Client: My target is an NlpC/P60 family protein from Pseudonocardiaceae: MATPQKVETSARLGSPIRRSEIIERAESWLRPSVPYHTTKFHHNEFGIYRTDCSGYVSMAWGLPARRGGLDTLGLASVSEPIERDELRAGDVLLRTEGSRLIRHVAVFHEWTGEDRTAYWGFEQSGGAGTVHRMVTYPYGGLEHYLPRRYLNVIQY

The starting design is a 63-residue minibinder: SKEDLLTPEERKFYDKLEKLNKKNEKLMKEHGAPGFDSGSTVFKKLTDREWEIIEEIAKKLTS

Modelled complex:
Amino acid sequence: MATPQKVETSARLGSPIRRSEIIERAESWLRPSVPYHTTKFHHNEFGIYRTDCSGYVSMAWGLPARRGGLDTLGLASVSEPIERDELRAGDVLLRTEGSRLIRHVAVFHEWTGEDRTAYWGFEQSGGAGTVHRMVTYPYGGLEHYLPRRYLNVIQY
Amino acid sequence: SKEDLLTPEERKFYDKLEKLNKKNEKLMKEHGAPGFDSGSTVFKKLTDREWEIIEEIAKKLTS
């Protein structure tokens, strides 16, 4: 029999998604940049999602749009931990520990160089809105951010 | 303005959300926060009717 946790996780998953679509979705809020708001939503061809950090990633991963997407704890429930060297386009750096003022998430795009000390990331960031920018690994050097992979990403 | 497209019920809820957002933005600035994970509280307990209102507001006010 299924446990309540297993059923809830299954209901939170979207359809399988290619990494290229995750990046296409992440880019869809970039030009023009969608402003960051804690109580607003953005409507485009990919649906209606909250304009906070976890709403943006919910949109990028193609999660059900109900309630504008999942929060950071919900994103953890639909993803698995990975190692730093396993990061690929569409994976995330996720911080779930702490208050809602500390929790945050960014989408990994690609490393900036072979030493893998910084990456190009997509994120919906307070004050800045949707940005694609260089980020020191794992997020400004803060080790509380952990690399994770959406459970329904199509492997390549 | 596009806000004029909102029904009275939608407008009342929109104003409530705007007030809450200003409070949250103030907290973010005070703490130097990169974000405010609002999905875990305000939106977790919305009724189906409130969700419908939010969707209509979003459709009317965004492009």

Where does it sit?

Consultant: The binder's first helix follows the target's Tyr36–Lys40 loop, and its third helix covers target Phe41 and Ile48. Between them, binder Asp37 reaches into a polar site formed by target Ser54, Thr72 and Arg103. All structures and outcomes here are predicted, not measured.

Client: What does Asn21→Asp do in the binder's first helix?

Consultant: It ranks better and becomes the reference, the design that new variants build on and are compared with. Asp keeps Asn's hydrogen bonds to the side chain and backbone of target Thr38 and adds one to His37. A carboxylate is a good acceptor, which may explain the gain.

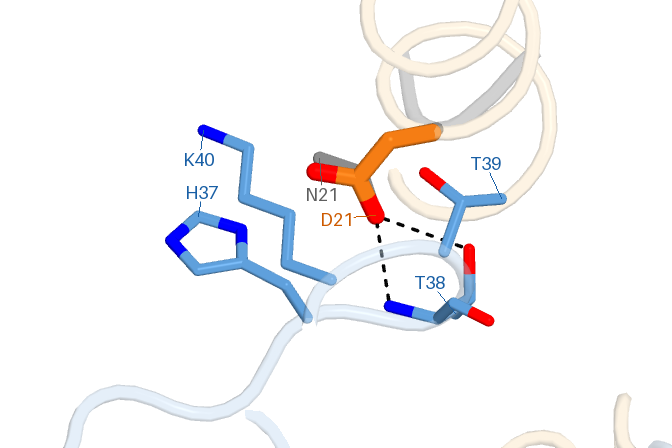
Asn21→Asp, with the old side chain gray, the new one orange, and target His37, Thr38, Thr39 and Lys40 blue. These views use one predicted model apiece and draw its polar contacts as dashes; the text goes by what most predictions agree on, which may be fewer bonds.

Client: And Ile54→Leu, in the third helix?

Consultant: It ranks about the same, so Ile stays. Both isomers rest against target Phe41, which seems to accept either shape.

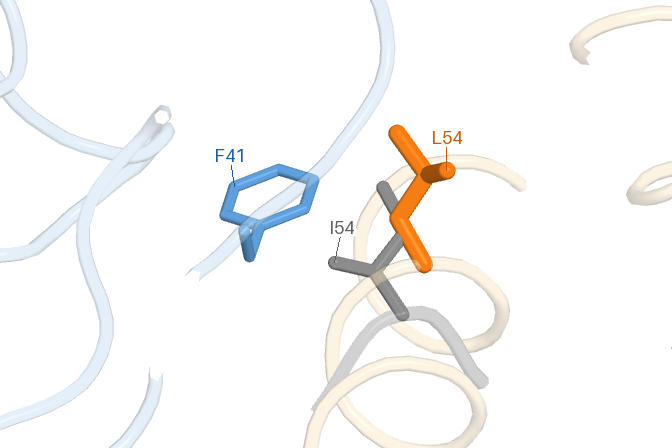
Ile54→Leu beside target Phe41.

Client: What about Tyr14→Phe, in the first helix?

Consultant: The ranking hardly moves, and Tyr remains. Tyr leans on target Lys40, while Phe has no steady partner, suggesting that this contact is dispensable.

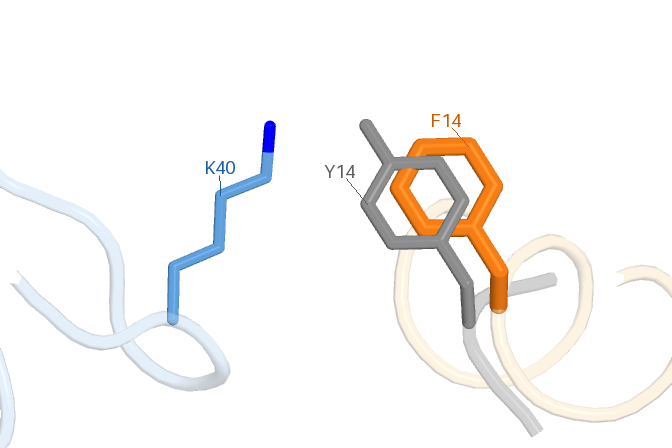
Tyr14→Phe with target Lys40.

Client: How does Gly39→Glu fare in the second helix?

Consultant: It ties with the reference and is not kept. Gly only grazes the target, and Glu merely brushes target Asp71 and Arg100, adding no firm interaction.

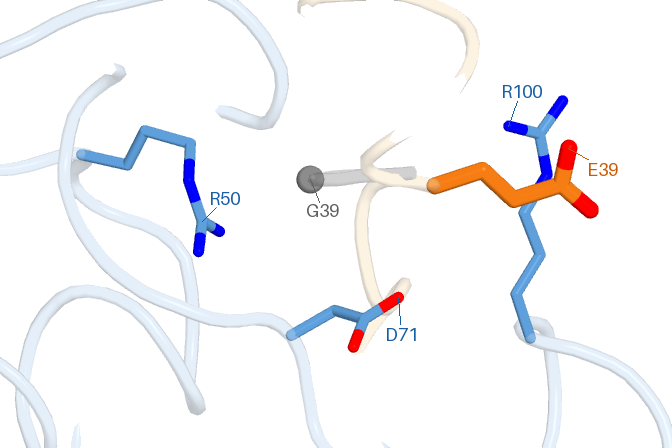
Gly39→Glu with target Arg50, Asp71 and Arg100.

Client: And Asp21→Arg?

Consultant: That ranks worse. Arg still touches target His37 but loses Asp's hydrogen bonds and brings a positive charge near target Lys40. Both effects probably count against it.

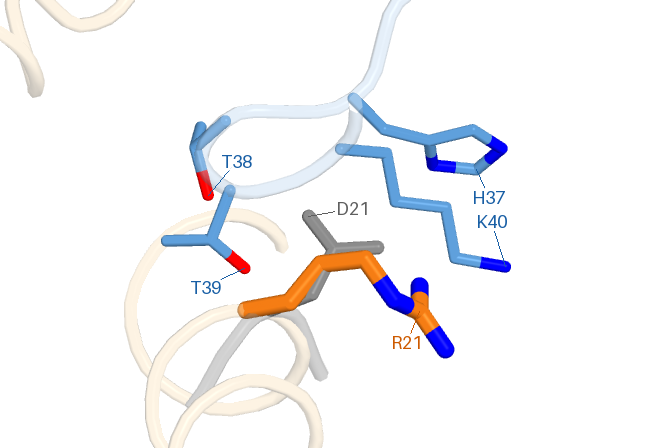
Asp21→Arg beside target His37 through Lys40.

Client: What about Asp21→Pro?

Consultant: It ranks far worse, so Asp stays. Pro touches target His37 and Thr39 without hydrogen bonding, and it may distort the helix because it lacks a backbone NH. Farther off, binder Asp37 loses its salt bridge to target Arg103.

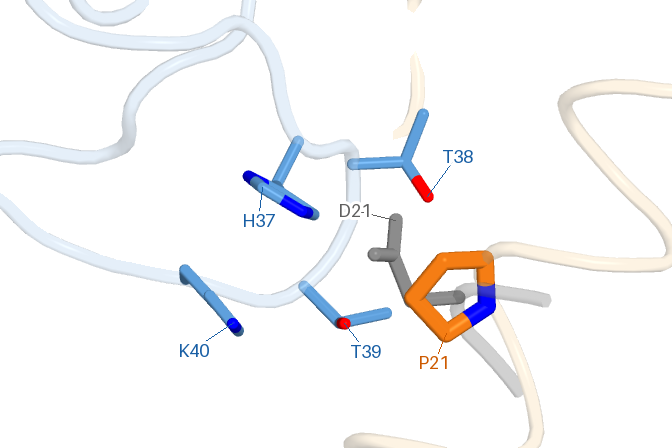
Asp21→Pro beside target His37 through Lys40.

Client: What happens with Asn24→Phe/Phe43→His, in the first and second helices?

Consultant: The pair ranks level and is set aside. Phe24 trades a hydrogen bond to target Thr38 for contact with Thr39. Binder His43 bonds to the backbone of target Thr39 and still meets Phe41, but leaves Arg50 and Arg67. The Asp37 salt bridge to the target also goes, so gains and losses may cancel.

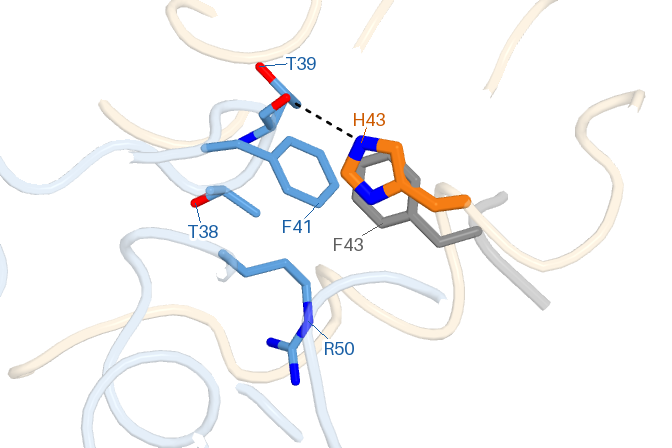
Phe43→His with target Thr38, Thr39, Phe41 and Arg50.

Client: And Asp21→Ala/Asp37→Gln?

Consultant: This variant ranks far worse. Ala cannot make Asp21's side-chain hydrogen bonds. In the binder's loop, the longer, neutral Gln gives up bonds to target Ser54, Thr72 and Arg100 and the salt bridge to Arg103. Two polar networks vanish together, so neither substitution can take the blame alone.

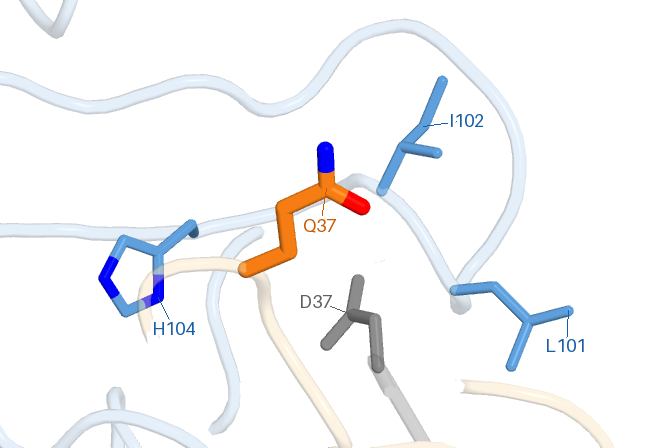
Asp37→Gln, with the old binder laid onto the new pose, near target Leu101, Ile102 and His104.

Client: How about Ser40→Asn/Glu55→Gln, in the second and third helices?

Consultant: Together they rank better, and both enter the reference. Position 40 still meets target Asp71, and position 55 still meets target Ile48. Elsewhere, binder Trp51 gains contact with target Arg66 and Gly68, and binder Ala58 with Ile48. The third helix may sit more snugly, though neither substitution is isolated.

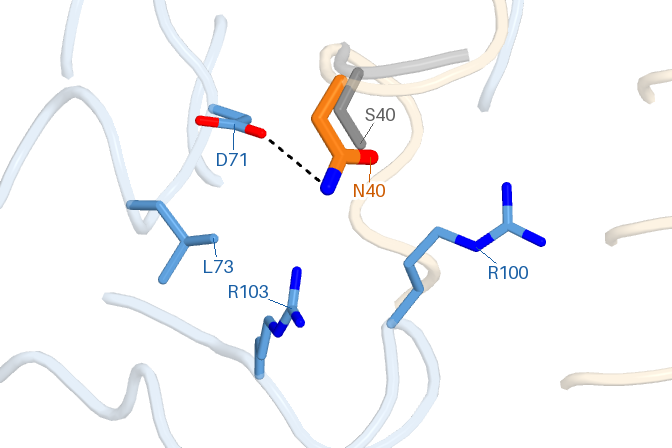
Ser40→Asn with target Asp71, Leu73, Arg100 and Arg103.

Client: What does Pro34→Leu/Ile54→Leu give?

Consultant: No real change in rank, so neither is kept. In the binder's loop, Leu34 preserves the backbone hydrogen bond to target Gly126 and the contact with His104, adding Tyr139 without evident benefit. Leu54 again lies against target Phe41.

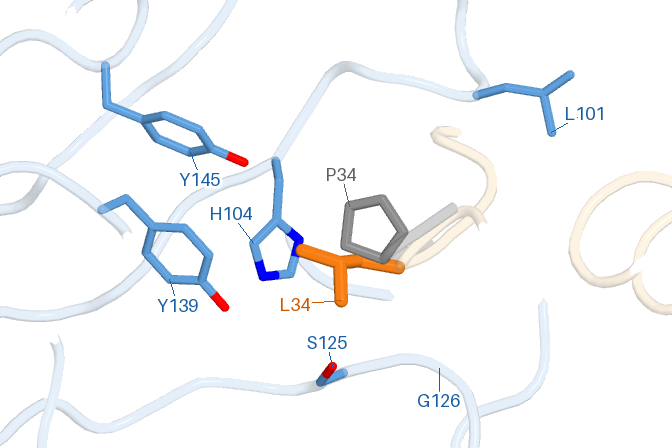
Pro34→Leu with target residues including His104, Gly126 and Tyr139.

Client: And Gly39→Glu/Gln55→Phe?

Consultant: It ranks about even, leaving the reference as it is. Glu39 reaches target Arg50 but also the like-charged Asp71. Phe55 touches target Phe41 as well as Ile48, while the contacts just gained by binder Trp51 and Ala58 disappear.

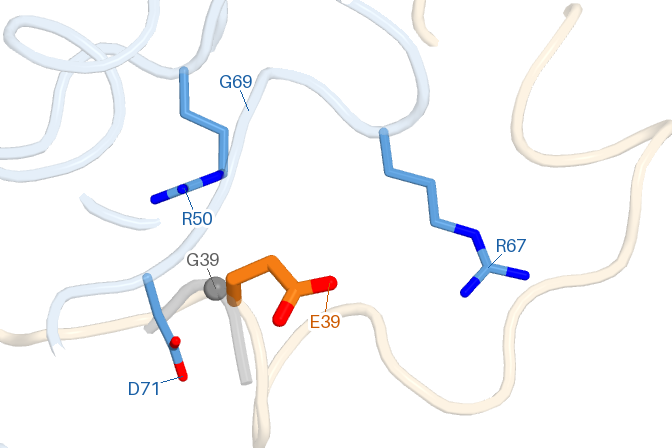
Gly39→Glu with target Arg50, Arg67, Gly69 and Asp71.

Client: What about Trp51→Ile, in the third helix?

Consultant: Ile ranks better and joins the reference. Trp spreads across target Phe41 and Ala65 through Gly68, whereas Ile touches only Phe41 and Arg67. Meanwhile, binder Gly39 gains a backbone hydrogen bond to target Asp52, and binder Phe43 and Gln55 reach target Thr38 and Phe41, respectively. The smaller hydrophobic side chain may let the rest of the interface settle closer.

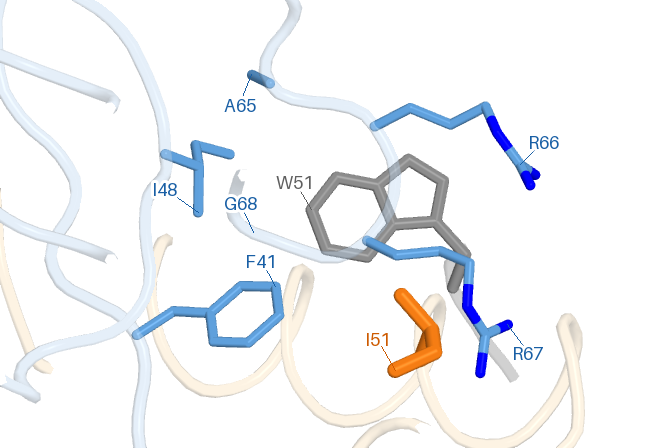
Trp51→Ile with target Phe41, Ile48 and Ala65 through Gly68.

Client: And Leu46→Met, in the loop before that helix?

Consultant: The rank is much the same, and Leu stays. Either residue hydrogen bonds to target Arg67 through its own backbone, so the side chain probably matters little.

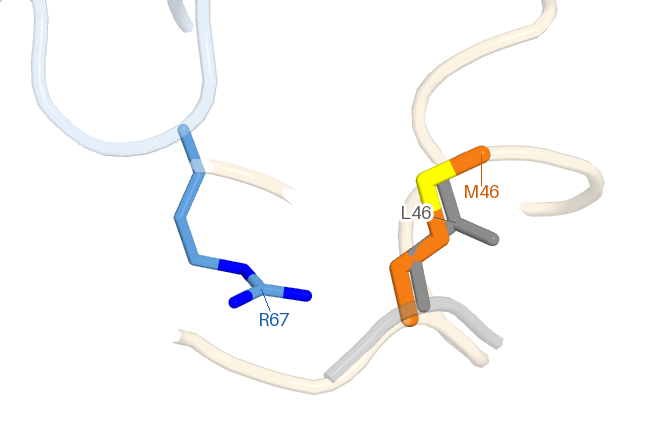
Leu46→Met beside target Arg67.

Client: How does Leu17→Tyr do in the first helix?

Consultant: It ranks worse and is dropped. Both residues touch target Thr39 and make a backbone hydrogen bond to it, so the contacts do not explain the decline.

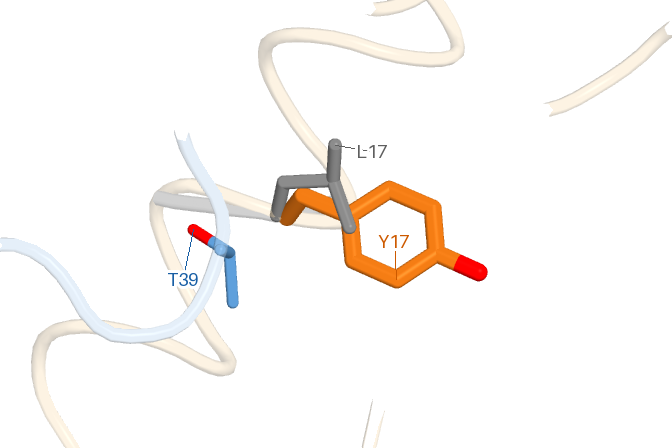
Leu17→Tyr beside target Thr39.

Client: What does Asp21→Arg do on the current reference?

Consultant: Here too it ranks worse. The hydrogen bonds to target His37 and Thr38 disappear, and Arg again approaches the positive Lys40. Binder Leu17 also loses its backbone bond to target Thr39.

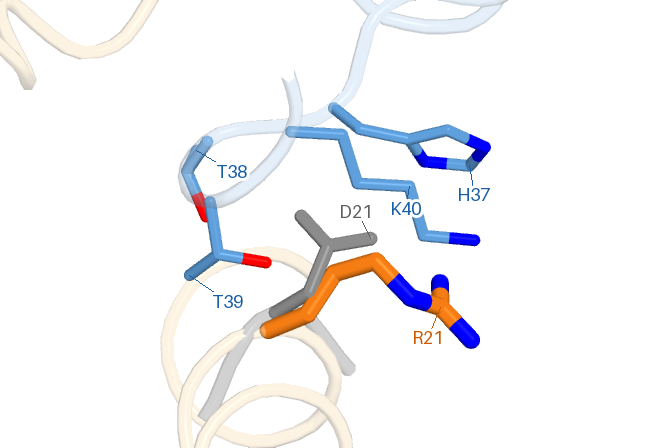
Asp21→Arg with target His37 through Lys40.

Client: And His31→Asn, near the end of the first helix?

Consultant: The two rank alike, so His remains. Each rests on target Leu101, a contact that apparently needs no ring.

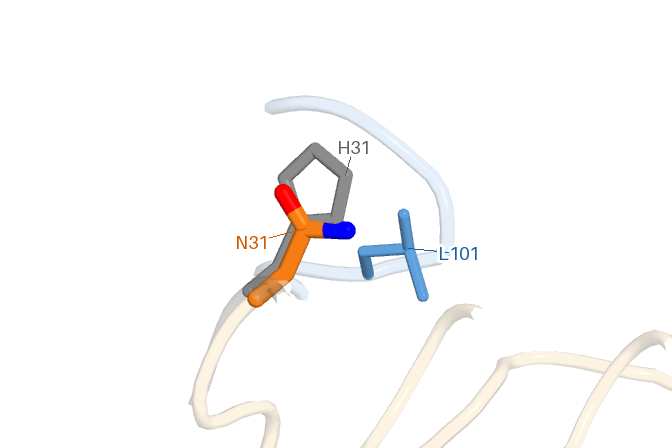
His31→Asn beside target Leu101.

Client: What about Gly39→Glu alone on this reference?

Consultant: It ranks level again, and Gly stays. Glu exchanges Gly's backbone hydrogen bond to target Asp52 for contact with Asp71, seemingly an even trade.

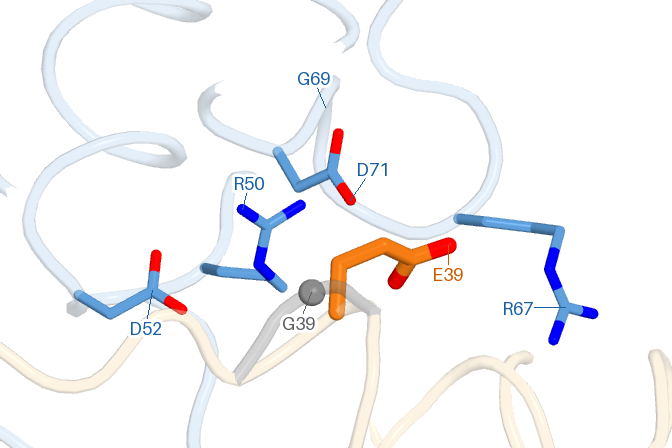
Gly39→Glu with target residues including Arg50, Asp52 and Asp71.

Client: And Phe36→Trp/Asp37→Thr, in the binder's loop?

Consultant: That pair ranks far worse. Trp keeps the backbone bond to target Tyr36 and leans on that residue, but leaves Phe's place among Thr38, Arg100 and Leu101. Thr only touches target Arg103, with none of Asp's hydrogen bonds or its salt bridge. Added bulk, lost charge or both may unseat the loop.

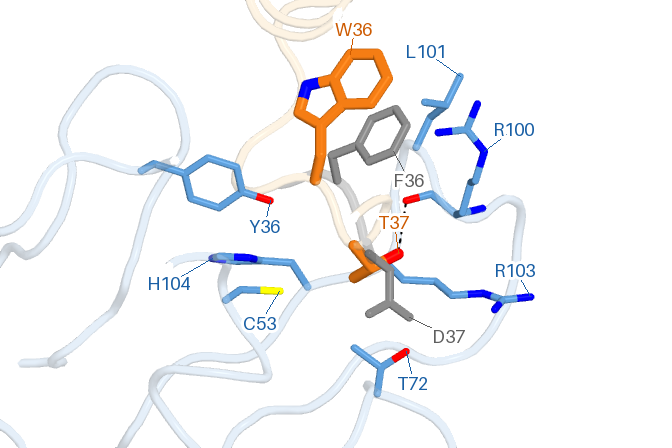
Phe36→Trp/Asp37→Thr with target residues including Tyr36, Thr72, Arg100, Leu101 and Arg103.

Client: What about Asp21→Glu?

Consultant: It ranks on a par with Asp, which stays. Glu loses the hydrogen bond to target His37 but bonds to both Thr38 and Thr39. The longer acid seems to find an equivalent arrangement.

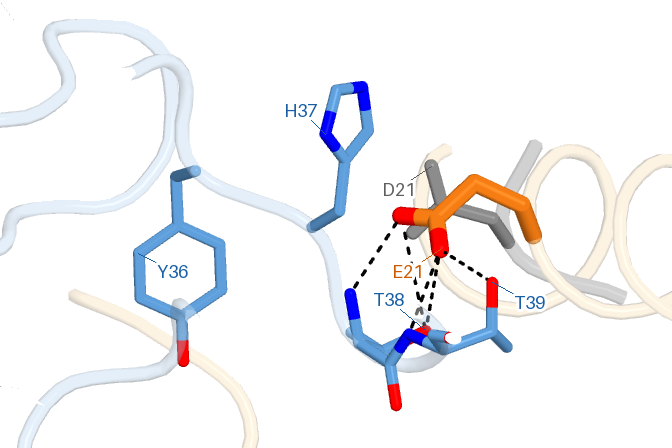
Asp21→Glu with target Tyr36 through Thr39.

Client: Which design comes out best overall?

Consultant: The one carrying Asn21→Asp/Ser40→Asn/Trp51→Ile/Glu55→Gln. It ranks far better than the start, and its interface is predicted with confidence. Its sequence is: SKEDLLTPEERKFYDKLEKLDKKNEKLMKEHGAPGFDSGNTVFKKLTDREIEIIQEIAKKLTS

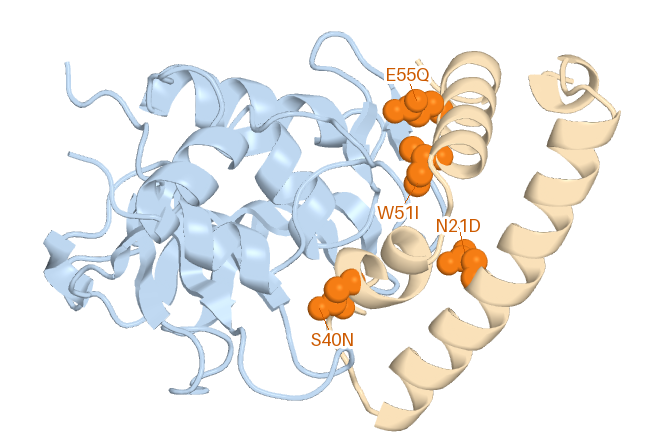
The final complex, with the target pale blue, the binder pale orange and side chains that differ from the start as orange spheres.

Client: So what does this target want from a binder?

Consultant: The predictions favor an acid, Asp or Glu, at binder position 21, hydrogen bonding to the target loop around Thr38. They also favor keeping binder Phe36 against target Arg100 and Leu101, and binder Asp37 among target Ser54, Thr72 and Arg103, although the evidence for those two comes from paired substitutions.

Near target Phe41, they prefer compact Ile to Trp at binder position 51 and accept Ile or Leu at 54. Binder Asn40 and Gln55 are favored as a pair, while positions 14, 31, 39 and 46 tolerate the alternatives tried. The choices to avoid, by these predictions, are Arg or Pro at 21, Tyr at 17, and combinations that strip Asp37 of its hydrogen bonds.